Biochemist: Which surface of the target, DNA polymerase III subunit chi, does this 63-residue minibinder cover?

The target sequence is MDVKFYYNAPDRLRAACAITAKAVAQGRKIVVFAPDHGAAQQYDMLLWAAQPLSFVPHVMATSPLVDRTPVVMAQALSNLPHDDVLINLADDLPTGYERFKLLVEIVSGDDTGRDAARQRWRFYKEHQHVVQAYDLAKDRARTPS

The starting binder is GKEEIVEKVAKELSPKVASRLRRLAKEGKIKEQYAKKLLQGYEQGYLSDEKVEQLLRFMEAEQ

In silico complex, binder last:
Amino acid sequence: MDVKFYYNAPDRLRAACAITAKAVAQGRKIVVFAPDHGAAQQYDMLLWAAQPLSFVPHVMATSPLVDRTPVVMAQALSNLPHDDVLINLADDLPTGYERFKLLVEIVSGDDTGRDAARQRWRFYKEHQHVVQAYDLAKDRARTPS
Amino acid sequence: GKEEIVEKVAKELSPKVASRLRRLAKEGKIKEQYAKKLLQGYEQGYLSDEKVEQLLRFMEAEQ
């Protein structure tokens, strides 16, 4: 399976929203693993409010609308209909991730987030997954115009 | 334009939430694209009166 790490994110949740919106525009179905209620609530609000060019319908996994909604926010990965893209918003390994075709990891610039993500990177490499990394700071390090 | 879309959304909302939407739109805090999203989200069943109020409070706090 494929794993993509977007690292040096200046704002992890806003980066997650942008990646979500792009994937939905490509016709993909997304599960967002967000077991922390505060992060889930902030992601929800940002996805409605901060993606002005995108309509990104999303619901909690407890919603009756799950089967017809491209984005599902979940605290656990069992009993969900979507099996395409998983976005991990936790710092722990998203148990059950193997059923998905693509796993997206987003790493903020702080030391704690980087250390936790490094452990997950090692785990995915050791389990023979195809792991690619994308440095979000390279766009900021180029000439800002 | 934006005024027409804002009124379409406001007509679906309670007077309290509609008043907040209209005020924020007059203050320039509601862009046309966002008003379109609110309308579409409401029509498709993803948004409720309570959810729209939460979103409006969130957007107001960010500015």

Structural biologist: It covers a target helix bearing D44, M45, W48 and A49, plus neighbouring loops that include F55 and T69, using its third and fourth helices and the loop between them. Every structure and binding outcome here is a prediction, with nothing measured.

Biochemist: The first round swaps a residue in the binder's fourth helix. What does L55E do?

Structural biologist: L55 rests against target M45 and W48. The predicted effect is strongly negative. No reliable binding pose emerges, probably because burying a charge against these hydrophobic side chains is costly.

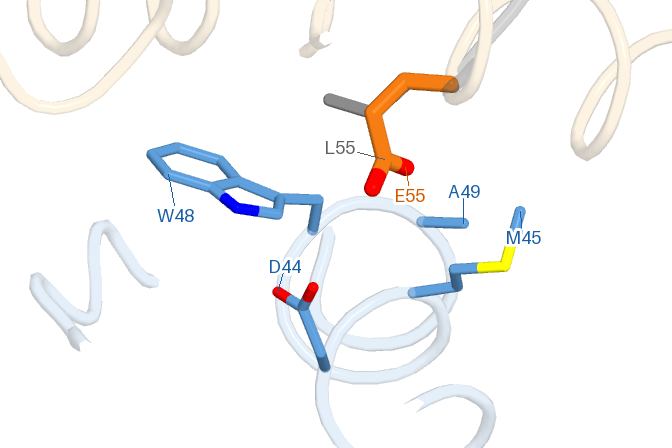
L55E, with the old side chain gray, the new one orange, and target D44, M45, W48 and A49 blue. Each close-up shows one of several predicted models, with close polar atoms joined by dashes; the text follows the consensus of the predictions, so the two can differ.

Biochemist: What about Q44E with L55I?

Structural biologist: Q44, in the third helix, touches target F55, while L55 meets M45 and W48. The pair scores above the start and becomes the best design so far. Those contacts persist, E44 adds a backbone hydrogen bond to target R68 as binder Y46 loses its own bond there, and binder Y34 engages W48. This round cannot separate the swaps.

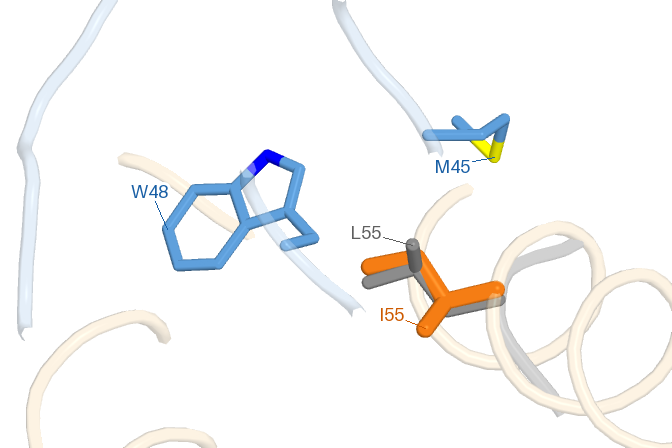
L55I beside target M45 and W48.

Biochemist: From there, E44T?

Structural biologist: E44 contacts target F55 and R68. The swap is predicted to be neutral, so glutamate stays. Threonine loses F55 but keeps the backbone bond, suggesting that the charge matters little.

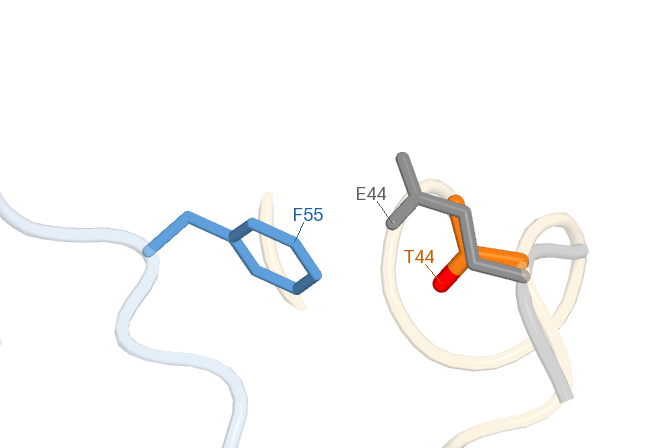
E44T beside target F55.

Biochemist: And Y46I, in the binder's loop?

Structural biologist: Y46 nestles among target W48, P57, V59, L65 and T69, hydrogen bonding to T69. The variant scores far below the best design so far. Isoleucine loses P57 and T69, likely because it lacks the ring's reach and the hydroxyl.

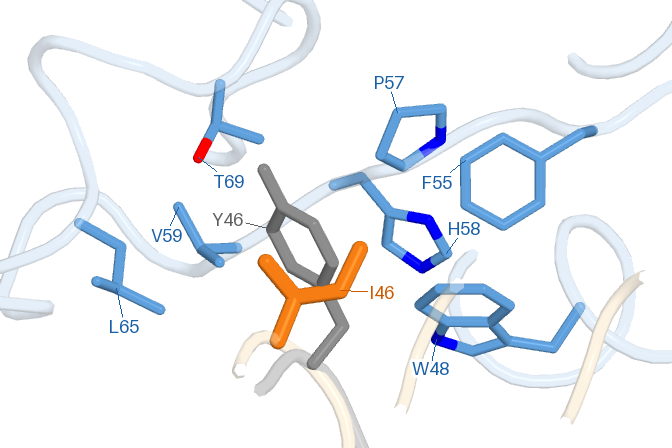
Y46I among target W48, P57, V59, L65 and T69.

Biochemist: How does K51A fare?

Structural biologist: K51, in the fourth helix, forms a salt bridge with target D44 and touches M45. Alanine is predicted to be highly deleterious. The binder has no dependable placement, plausibly because that charge pair helps position it.

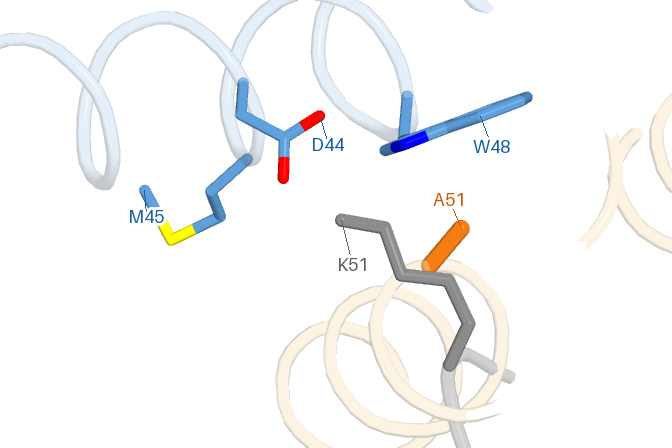
K51A near target D44, M45 and W48.

Biochemist: What of E44M with L47I?

Structural biologist: E44 meets target F55 and R68, and the binder's loop residue L47 leans on target W48. The predicted effect is negative. Both hydrophobic contacts survive, but the R68 bond disappears and binder K37 loses packing against target S54 and F55. A small shift in seating could be responsible, arising from either swap.

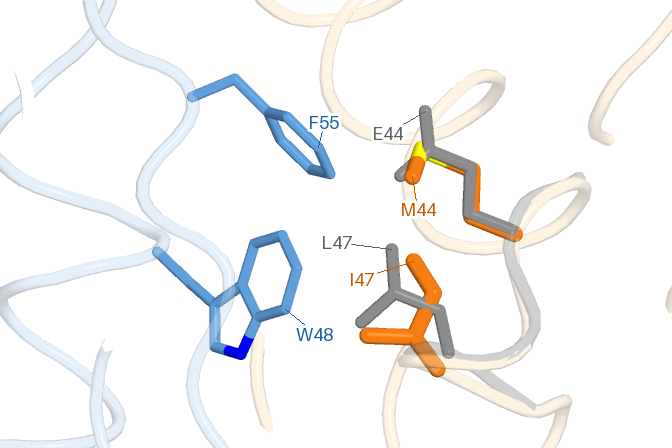
E44M and L47I with target W48 and F55.

Biochemist: And I55T?

Structural biologist: I55 lies against target M45 and W48. Threonine scores far below it. The new residue touches W48 and A49 but leaves M45, and its hydroxyl probably suits this greasy patch poorly.

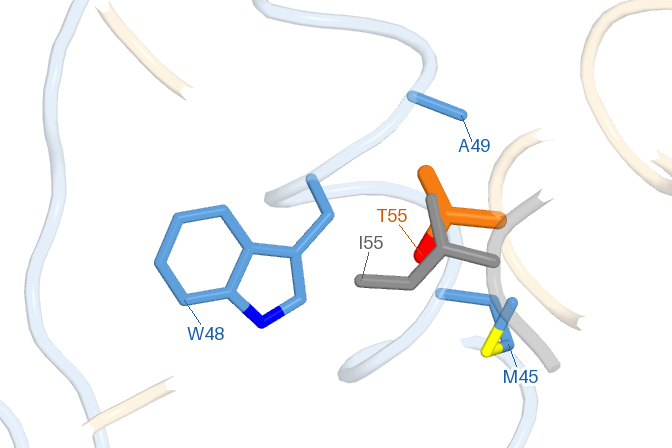
I55T beside target M45, W48 and A49.

Biochemist: What happens with I55M and F58W together?

Structural biologist: I55 covers target M45 and W48, while F58, a helical turn along, covers M45, L46 and A49. The combination is predicted to be deleterious. Tryptophan keeps those partners, but methionine loses M45, binder Y34 leaves W48, and binder E62 loses its salt bridge to target R14. The altered shapes may displace the helix.

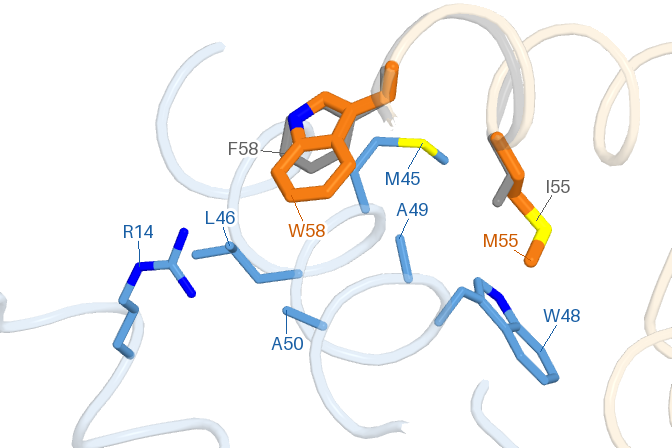
F58W and I55M with target R14, M45, L46, W48 and A49.

Biochemist: And Y46S with M59L?

Structural biologist: Y46 occupies the site around target P57 and T69, and M59, in the fourth helix, touches target A49. The predicted effect is large and negative, with no convincing pose. Given Y46I, losing tyrosine is the likely cause, though M59L may contribute.

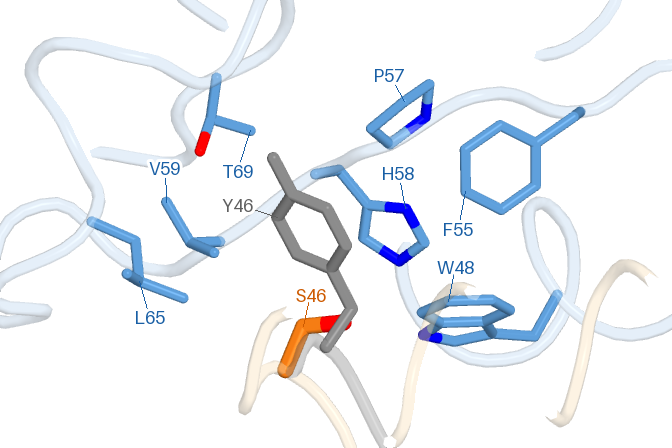
Y46S among target W48, P57, V59, L65 and T69.

Biochemist: What does Q40L do in the third helix?

Structural biologist: Q40 sits against target F55. Leucine scores about level with it and is not retained. It also touches F55, while binder E44 trades F55 for a salt bridge with target R68, so gains and losses may cancel.

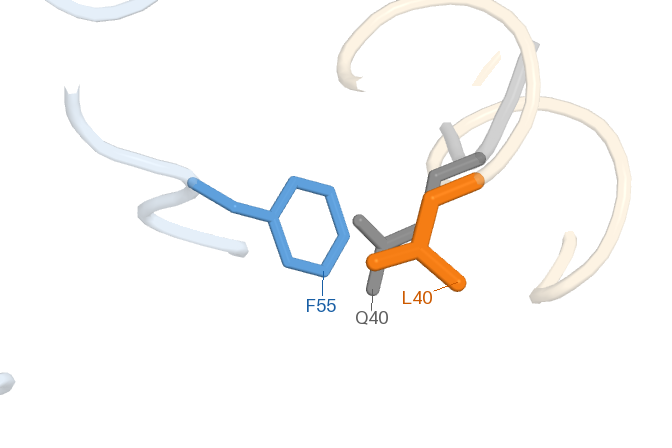
Q40L beside target F55.

Biochemist: How about F58V?

Structural biologist: F58 spans target M45, L46 and A49. This round scores below the best design so far. Valine reaches only M45, apparently too short to cover that helix face.

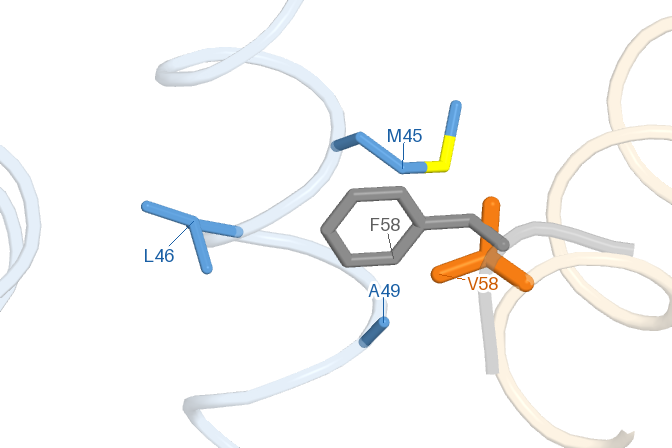
F58V facing target M45, L46 and A49.

Biochemist: And Y34I, in the third helix?

Structural biologist: Y34 touches target W48 and P52 and hydrogen bonds to the W48 backbone. The swap is predicted to be beneficial and is carried forward. Isoleucine contacts target A49 instead. A compact hydrophobic residue may fit more easily, but the contacts, mostly losses, do not explain the gain.

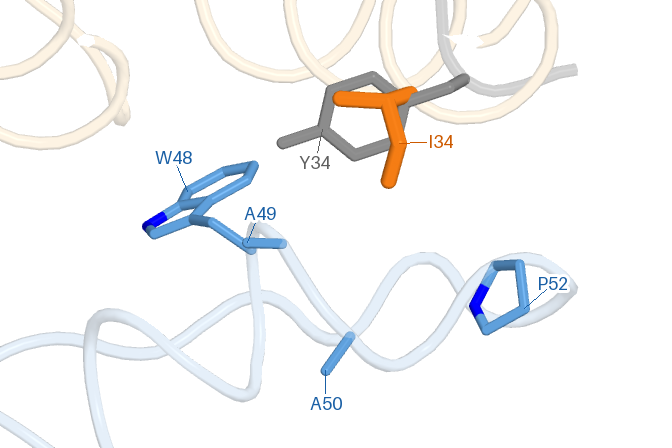
Y34I near target W48, A49, A50 and P52.

Biochemist: What follows from I34L with L47V?

Structural biologist: Binder I34 and L47 touch target A49 and W48, respectively. The predicted effect is positive, making this the best design so far. L34 only grazes W48, V47 stays against it, and binder L38 joins in. Binder K37 and Y46 gain target F55, although K37 gives up some backbone bonds and Y46 leaves W48. Repacking around the two aromatics may help, but neither swap can take sole credit.

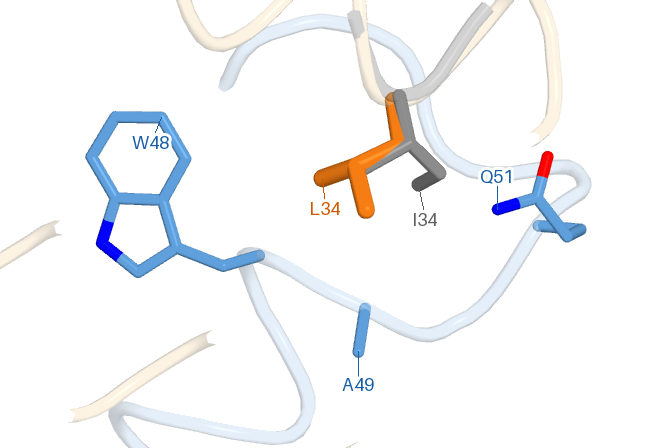
I34L near target W48, A49 and Q51.

Biochemist: What about Q54A with F58A?

Structural biologist: Both fourth-helix residues contact target M45, and F58 also reaches Q42 and A49. The pair scores far below the best design so far. No trustworthy complex is predicted, presumably because alanines leave too much of the target helix uncovered.

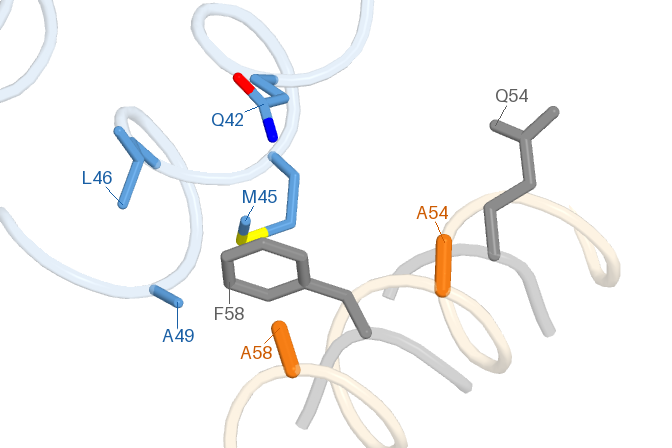
F58A and Q54A facing target Q42, M45, L46 and A49.

Biochemist: And Q40Y?

Structural biologist: Q40 still rests on target F55. Tyrosine is predicted to be strongly deleterious. It touches F55 too, but binder E44 and Y46 lose that contact. Since leucine is tolerated in an earlier round, the larger ring may be crowding out its neighbours.

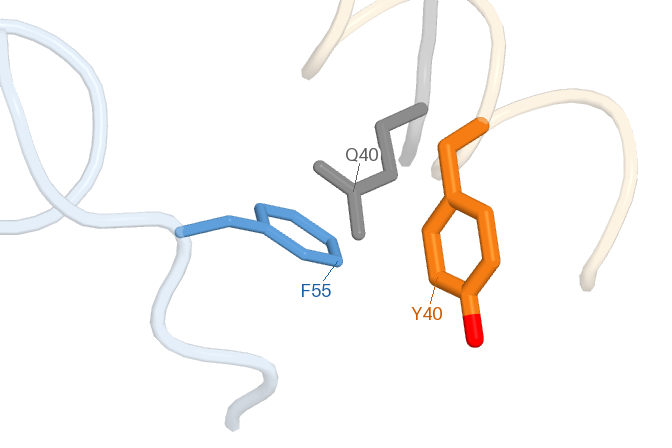
Q40Y beside target F55.

Biochemist: How does K51L compare?

Structural biologist: K51 pairs with target D44 and now lies along W48. The predicted effect is strongly negative, and the pose becomes uncertain. Together with K51A, this suggests that hydrophobic bulk cannot replace the positive charge.

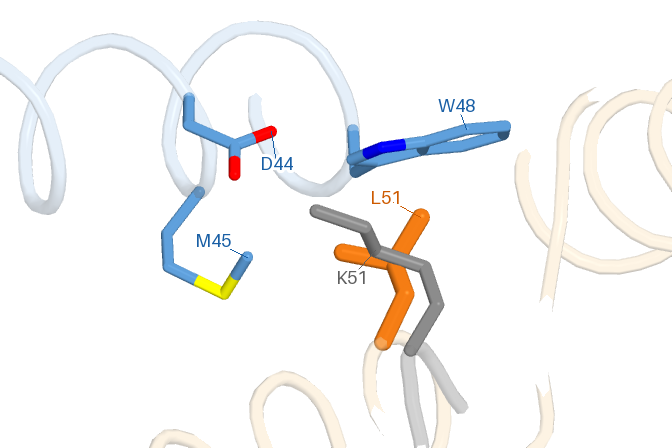
K51L laid onto the earlier design's pose, with target D44, M45 and W48.

Biochemist: What of K31S with K37M?

Structural biologist: K31, in a loop, has no consistent target contact. K37, in the third helix, hydrogen bonds to the backbone of target L47, W48 and A50 and touches W48, L53, S54 and F55. The pair scores below the best design so far. S31 likewise has no steady partner, and M37 retains only packing with W48 and F55. Losing the amine that bonds to backbone carbonyls is the likelier cause, though neither swap is tested alone.

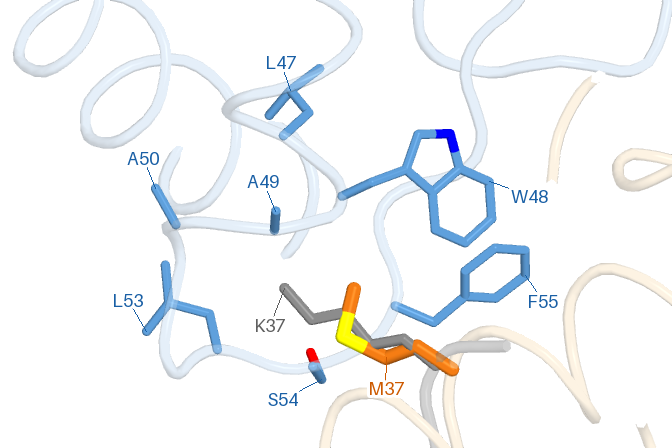
K37M among target L47, W48, A50, L53, S54 and F55.

Biochemist: And I55L?

Structural biologist: I55 sits on target M45 and W48. Restoring leucine is predicted to be highly deleterious. It keeps both partners, but binder Y46 loses target F55 and binder K51 loses W48, even as K37 regains backbone bonds. Isoleucine's branching near the backbone may seat the helix better, consistent with the earlier gain involving L55I.

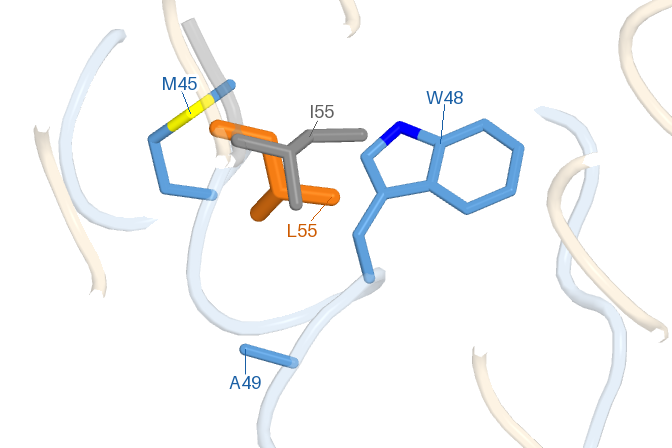
I55L beside target M45, W48 and A49.

Biochemist: Which design is best overall?

Structural biologist: The one from the I34L and L47V round, carrying Y34L, Q44E, L47V and L55I relative to the start. It scores far above the start, with a confidently predicted interface.

Its sequence is GKEEIVEKVAKELSPKVASRLRRLAKEGKIKEQLAKKLLQGYEEGYVSDEKVEQILRFMEAEQ

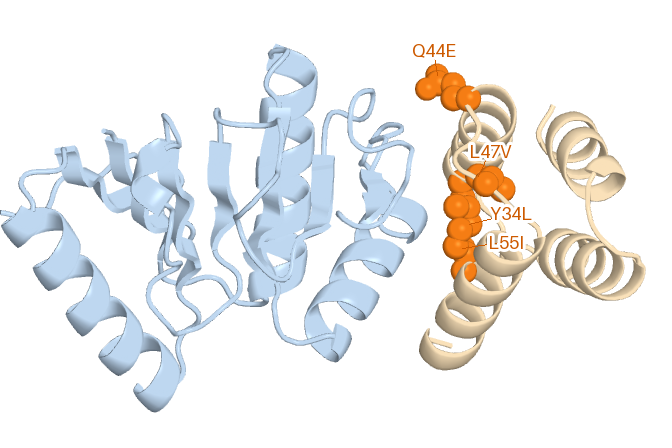
The final complex, with the target pale blue, the binder pale orange and side chains that differ from the start as orange spheres.

Biochemist: So what does this target want from a binder?

Structural biologist: The predictions favor close hydrophobic packing around target M45, W48 and F55, framed by polar anchors. On the binder, that means isoleucine at 55, phenylalanine at 58 across the target helix, tyrosine at 46 reaching target T69, lysine at 51 pairing with target D44, and probably lysine at 37 bonding to the target backbone. They also favor aliphatic residues at 34 and 47, while tolerating leucine at 40 and threonine at 44. They disfavor polar residues or even leucine at 55, smaller side chains at 46 or 58, losing the charge at 51, and a bulky ring at 40.